Biochemist: The target is the Brachybacterium protein annotated as polyketide cyclase / dehydrase and lipid transport: MSTQEIRLTQHVAASVEDVWAILTDIAHADENLSGIEAVELLTPGPYSVGFRWRETRRMMGMSATEEIEVTALEPLRRSEVTARNGEVTYHTVHSLVEKPGGTDLVMEFGMEMPAKRGITRLMNAAMAKVGFSATRKVMEQDLQDLAAAAELRHG

The starting nanobody is: EVQLQASGGGLVQPGGSLRLSCAASGITDGALLMSWYRQAPGKQREVVATINILGDTYYQDSVEGRFTISRDMAKNTVYLQMNSLKPEDTAVYFCNAVVLLYFIRGYWGQGTQVTVSS

Predicted starting complex, target first:
Amino acid sequence: MSTQEIRLTQHVAASVEDVWAILTDIAHADENLSGIEAVELLTPGPYSVGFRWRETRRMMGMSATEEIEVTALEPLRRSEVTARNGEVTYHTVHSLVEKPGGTDLVMEFGMEMPAKRGITRLMNAAMAKVGFSATRKVMEQDLQDLAAAAELRHG
Amino acid sequence: EVQLQASGGGLVQPGGSLRLSCAASGITDGALLMSWYRQAPGKQREVVATINILGDTYYQDSVEGRFTISRDMAKNTVYLQMNSLKPEDTAVYFCNAVVLLYFIRGYWGQGTQVTVSS
């Protein structure tokens, strides 16, 4: 069981192509997503496996910067990105599902820790107590912002 | 910004005691986990003890019964009481805090040297 898993779905009134274009436009992510303060591209070229950027967010009066890398990609269908901070690896998956009237954008977030006997129990108990409510709210806002940007592109 | 300041290291004879402290600043909701790690020359950094936000603890086998981790929630400070010190406890000790901001993140403090020798 992983207490660090979140899955959210946002219906977007736009084609999979328009949603994908916004989702992968990292260079303008700070314009499209209200939660992103700054973006620094670290690799040249297109959004592809190995593409990396540094992303800064301000949350609750604190700024945090993450280096993010595309680790798996199925164009127009699925994108997996990974962030690492010390020994913790965070995975975020966006999936696009074509629906009547638009696209469902599914966002999944989780974390992995290397095996440290005993510590995983302590982390799981801590996460069960505090939950992911703040992270979920940020993810909800990101999805709303992506949807809005994709819908503007469509219309 | 989260910052960790570790202190309390030093030189001590075998059988002696030291108390390490690590104050975390920039944490508004308390750390999910606070840990002490150590690294001896030529070895990988290894966990020594961990305490979570609920007060649950974990100890490496080699220190259990000799070391005690504790914390002051109001100060976001973790302590490591090290008793019955042995030469094999000689290492640089580092504190680590795992916090929930947007993602769950770990932060490291600067190391403090503990030397156990006659």

Structural biologist: Every structure and binding outcome here is a prediction, untested by experiment.

Biochemist: What happens when the nanobody gets p.Asp56Glu, p.Tyr58Phe, p.Leu101Pro and p.Gly106Ser?

Structural biologist: This candidate scores below the start. Binder Asp56 and Tyr58 originally lie against target Leu122, and binder Leu101 against target Met62. Proline may constrain CDR3, but no reliable pose emerges to show it.

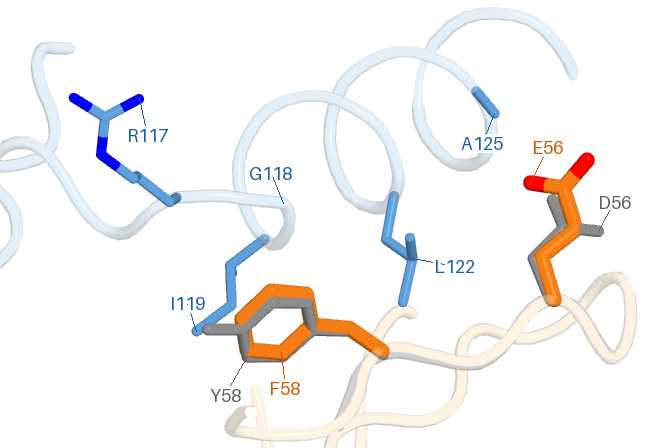
Edits p.Tyr58Phe and p.Asp56Glu are overlaid on the earlier pose near target Ile119 and Leu122, with old side chains gray, new ones orange and target residues blue. In every panel, a dashed line is a polar contact in that particular model; a bond that most other predictions lack is treated as absent in the text.

Biochemist: And p.Ile53Thr, p.Asp56Arg, p.Thr57Gly and p.Leu101Phe?

Structural biologist: Predicted affinity is far lower than the start's. Binder Ile53 normally meets target Ala126 and Val130, a nonpolar patch that may suit threonine poorly, though the new placement is uncertain.

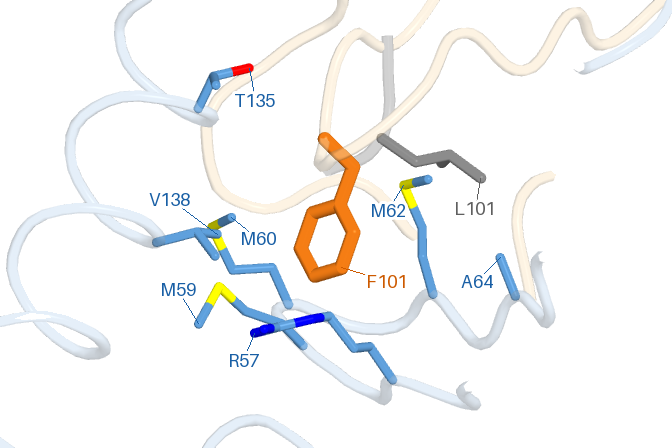
Edit p.Leu101Phe is shown with target Met59, Met60 and Met62.

Biochemist: What about p.Leu33Asn, p.Thr50Glu, p.Val98Leu and p.Gly106Met?

Structural biologist: They are predicted to diminish binding sharply. The original residues at binder positions 33, 50 and 98 together cover target Leu122 and Met123. Burying an amide and a charge there is probably costly, but there is no dependable pose to check.

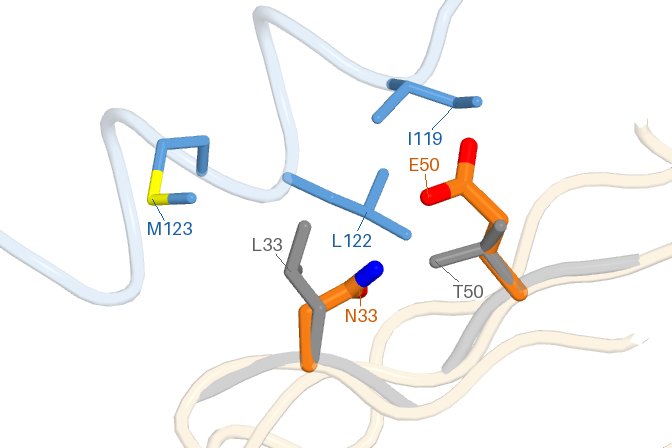
Edits p.Leu33Asn and p.Thr50Glu are overlaid on the earlier pose beside target Leu122 and Met123.

Biochemist: How do p.Gly30Gln and p.Ile104Leu fare?

Structural biologist: The pair scores above the start and becomes the best design so far. Binder Leu104 keeps isoleucine's contacts with target Met111 and Met123, and its backbone now hydrogen-bonds to target Asn85 as well as Tyr90. Binder position 30 has no consistent contact either way, so leucine's different branching is a plausible, unproven cause.

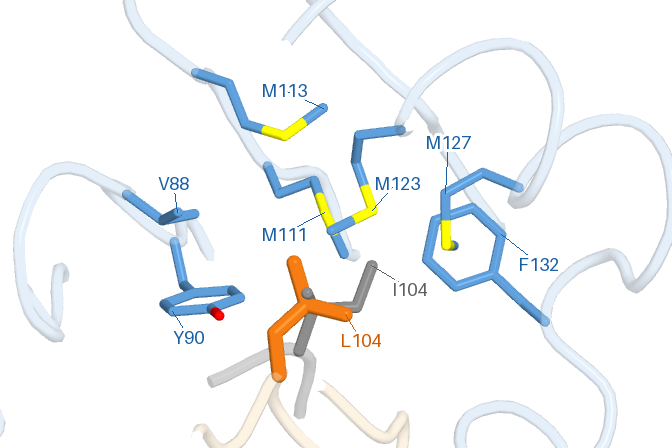
Edit p.Ile104Leu appears among target Tyr90, Met111 and Met123.

Biochemist: What of p.Ile53Gly, p.Tyr58Gly, p.Leu101Gln and p.Tyr102Phe?

Structural biologist: This candidate scores far below the best design so far. The glycines give up most of those positions' packing against target Ile119, Leu122 and Ala126. Binder residues 101 and 102 also lose their backbone hydrogen bonds to target Thr135, so both loops probably contribute.

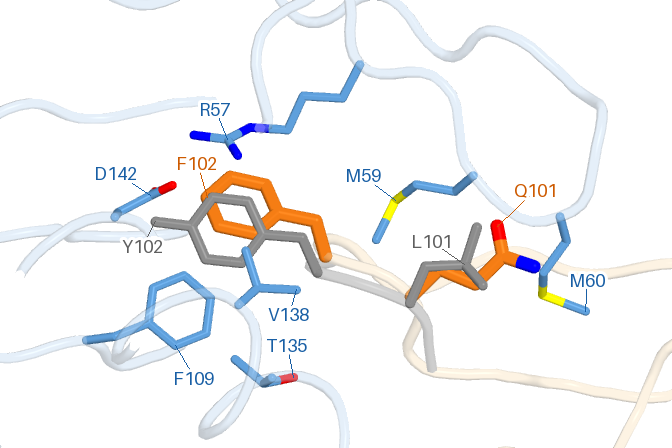
Edits p.Tyr102Phe and p.Leu101Gln are shown with target Met59, Met60 and Thr135.

Biochemist: And p.Met34Thr alone?

Structural biologist: Predicted affinity is essentially unchanged, and methionine stays. Neither side chain consistently touches the target.

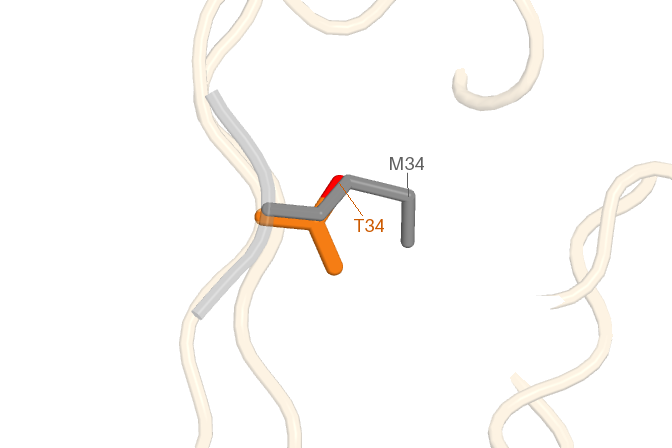
Edit p.Met34Thr has no target residue near enough to draw.

Biochemist: What does p.Phe103Arg do?

Structural biologist: It is predicted to boost binding and is carried forward. Arginine meets the same target residues as phenylalanine: Glu66, Ala83, Tyr90 and Phe109. Its long chain may preserve packing while its charge complements the glutamate, although no salt bridge is modelled.

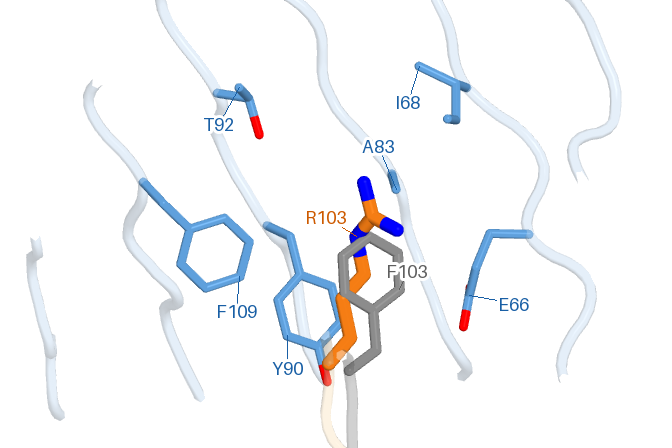
Edit p.Phe103Arg sits among target Glu66, Tyr90 and Phe109.

Biochemist: How about p.Thr28Ile, p.Ile53Val, p.Tyr58His and p.Arg103Leu?

Structural biologist: Predicted affinity is much lower. Leucine removes the positive charge near target Glu66, and smaller residues replace those meeting target Ala126 and Ile119. With the pose unresolved, the cause stays open.

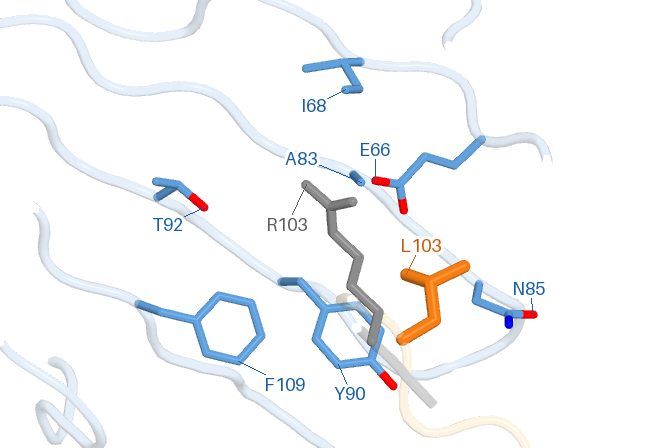
Edit p.Arg103Leu is shown with target Glu66, Tyr90 and Phe109.

Biochemist: And p.Thr28Leu with p.Leu100Phe?

Structural biologist: Together they score below the best design so far. Binder Phe100 keeps leucine's contacts with target Met127 and Phe132 and adds Met111, but binder Leu101 loses its backbone hydrogen bond to target Thr135. The ring may nudge the loop. Binder position 28 loses only a glancing contact.

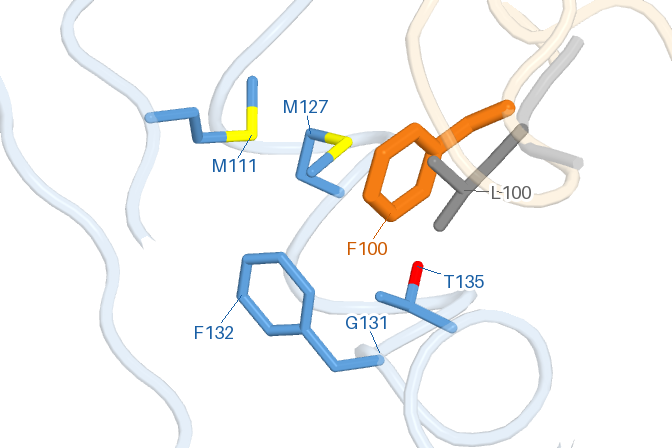
Edit p.Leu100Phe appears beside target Met111, Met127 and Phe132.

Biochemist: What comes of p.Leu101Asp and p.Leu104Tyr?

Structural biologist: They are predicted to diminish binding. The leucines' packing against target methionines is largely lost, their backbone hydrogen bonds disappear, and the nanobody shifts. Charge at binder position 101 and bulk at 104 may both fit these greasy sites poorly.

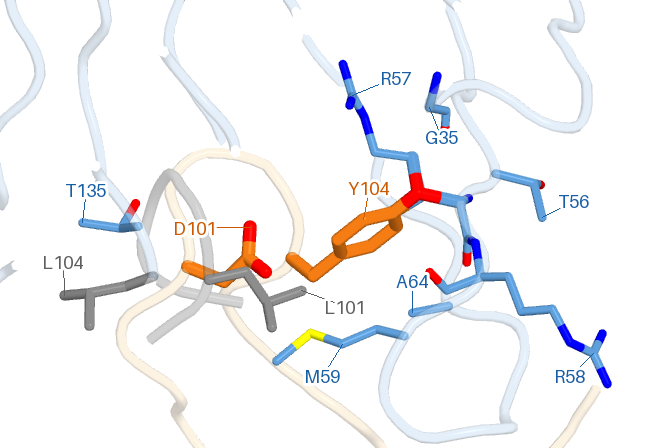
Edits p.Leu104Tyr and p.Leu101Asp are shown with target Arg57, Met59 and Thr135, with the old binder overlaid on the new pose.

Biochemist: What about p.Leu54Val?

Structural biologist: It scores about level, so leucine stays. Valine keeps the contact with target Lys129 but loses target Ala125, suggesting that the latter contact matters little.

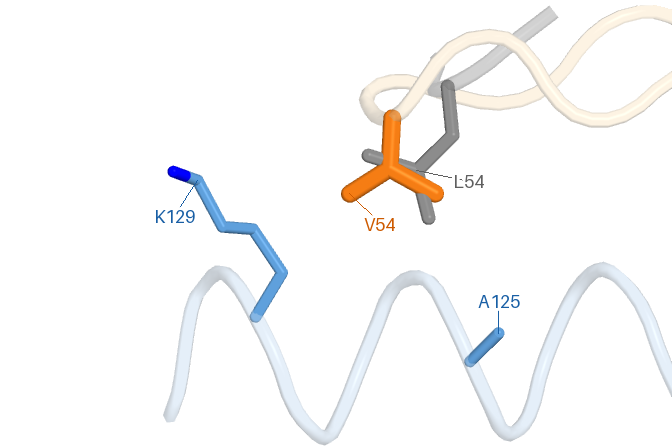
Edit p.Leu54Val appears with target Ala125 and Lys129.

Biochemist: And p.Leu33Phe, p.Leu101Trp, p.Tyr102Ile and p.Arg103Gln?

Structural biologist: This candidate scores far below the best design so far. It replaces three consecutive CDR3 contact residues, including binder Tyr102, which spans target Arg57, Met59, Phe109, Thr135 and Val138. The new shapes may not fit, but no trustworthy pose shows how.

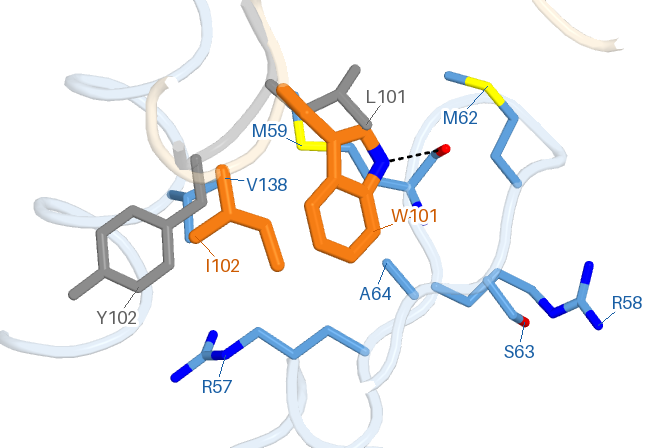
Edits p.Leu101Trp and p.Tyr102Ile are shown with target Arg57, Met59 and Val138.

Biochemist: How do p.Arg103Phe and p.Arg105Phe compare?

Structural biologist: Predicted affinity is far lower. Binder position 105 loses its salt bridge to target Glu66, positions 102 and 103 lose target Phe109, and binder Tyr102 loses its hydrogen bond to target Thr135. Removing both positive charges beside that glutamate may unsettle the loop.

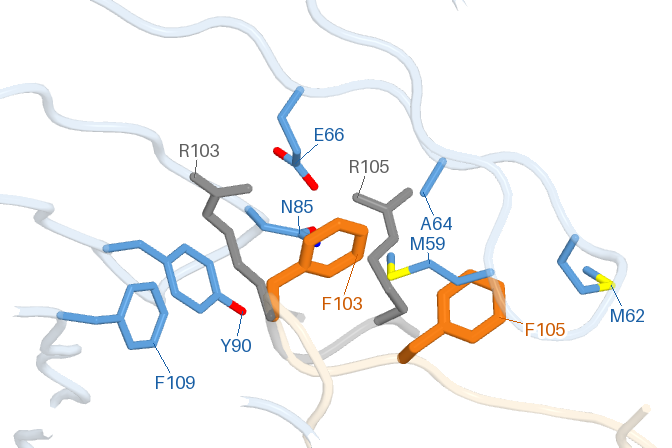
Edits p.Arg103Phe and p.Arg105Phe appear with target Ala64, Glu66 and Tyr90.

Biochemist: What of p.Asp56Glu, p.Leu100Met, p.Arg105Glu and p.Gly106Asn?

Structural biologist: They are predicted to boost binding, and all are kept. Binder Glu56 still meets target Leu122, and binder Met100 still meets target Met127 and Phe132. Binder Leu32 gains contact with that methionine, while binder Asn106 grazes target Asn85. Yet binder Glu105 trades the salt bridge for a like charge near target Glu66. Flexible methionine packing might compensate, but the contacts don't clearly explain the gain or single out an edit.

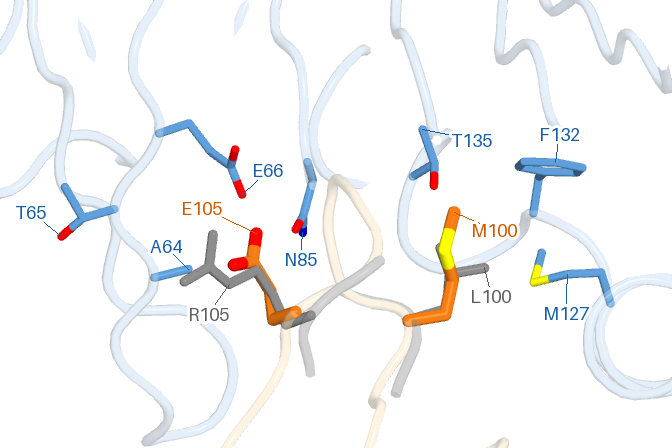
Edits p.Leu100Met and p.Arg105Glu are shown with target Glu66, Met127 and Phe132.

Biochemist: And p.Leu54Val, p.Tyr102Phe, p.Arg103Gly and p.Glu105Arg?

Structural biologist: This candidate scores far below the best design so far. The salt bridge returns and binder Phe102 packs extensively, but binder Gly103 gives up arginine's packing around target Tyr90, and binder Leu104 loses its hydrogen bond to target Asn85. Emptying arginine's site is the likeliest cause, though it isn't isolated.

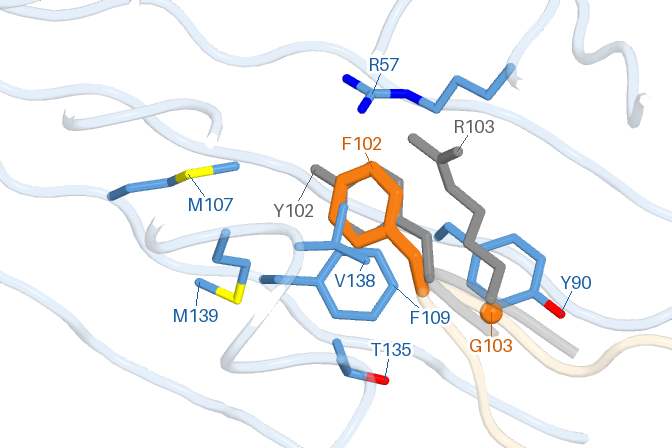
Edits p.Tyr102Phe and p.Arg103Gly appear with target Tyr90, Phe109 and Thr135.

Biochemist: What happens with p.Tyr102Arg and p.Tyr107Gly?

Structural biologist: They are predicted to diminish binding greatly. Binder Arg102 leaves tyrosine's largely nonpolar site and forms salt bridges with target Glu55 and Glu66, close to the like-charged Arg57. Binder Gly107 loses the contact with target Met62 and the hydrogen bond to target Ser63. The pose shifts, and the new charge pairs apparently cannot replace the lost packing.

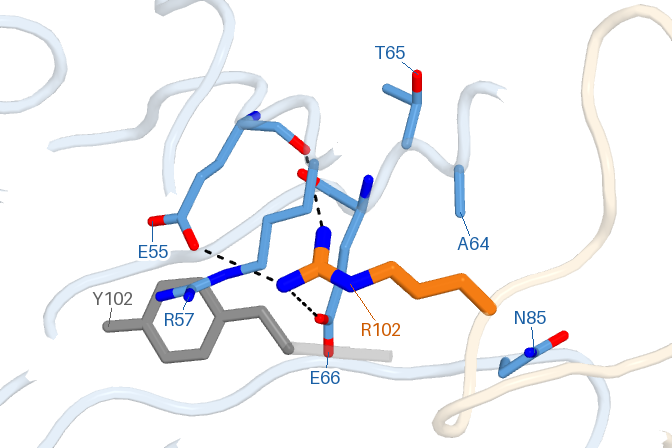
Edit p.Tyr102Arg is shown with target Glu55, Arg57 and Glu66, with the old binder overlaid on the new pose.

Biochemist: Which design is best overall?

Structural biologist: The one carrying p.Gly30Gln, p.Asp56Glu, p.Leu100Met, p.Phe103Arg, p.Ile104Leu, p.Arg105Glu and p.Gly106Asn. It scores far above the start, with a confidently predicted interface: EVQLQASGGGLVQPGGSLRLSCAASGITDQALLMSWYRQAPGKQREVVATINILGETYYQDSVEGRFTISRDMAKNTVYLQMNSLKPEDTAVYFCNAVVMLYRLENYWGQGTQVTVSS

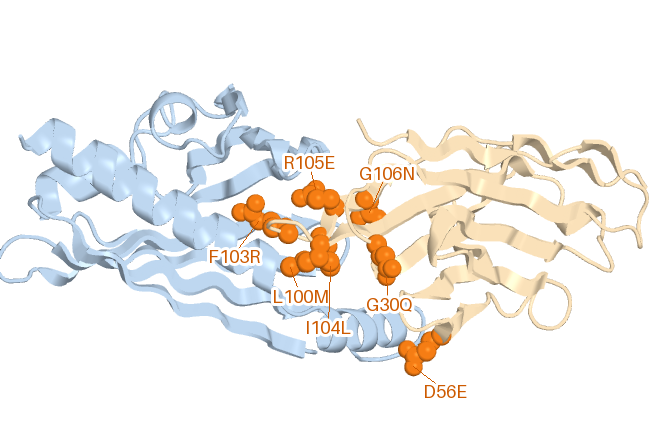
The final complex shows the target in pale blue and the binder in pale orange, with changed side chains as orange spheres.

Biochemist: So what does this target want from a binder?

Structural biologist: The predictions favor a mostly hydrophobic interface. Binder Leu32, Leu33, Ile53 and Tyr58 cover the target's helical stretch from Ile119 to Val130. In the binder's CDR3, they favor a flexible nonpolar residue at 100, leucine at 101 and 104, and tyrosine at 102 and 107, with backbone hydrogen bonds to target Thr135, Asn85 and Tyr90. Binder Arg103, beside target Glu66, is the only gain traced to a single edit, whereas the salt bridge from binder position 105 appears dispensable. Candidates that swap packing side chains for glycine, or put polar groups on the nonpolar patches, score lower, though that evidence comes from combined edits.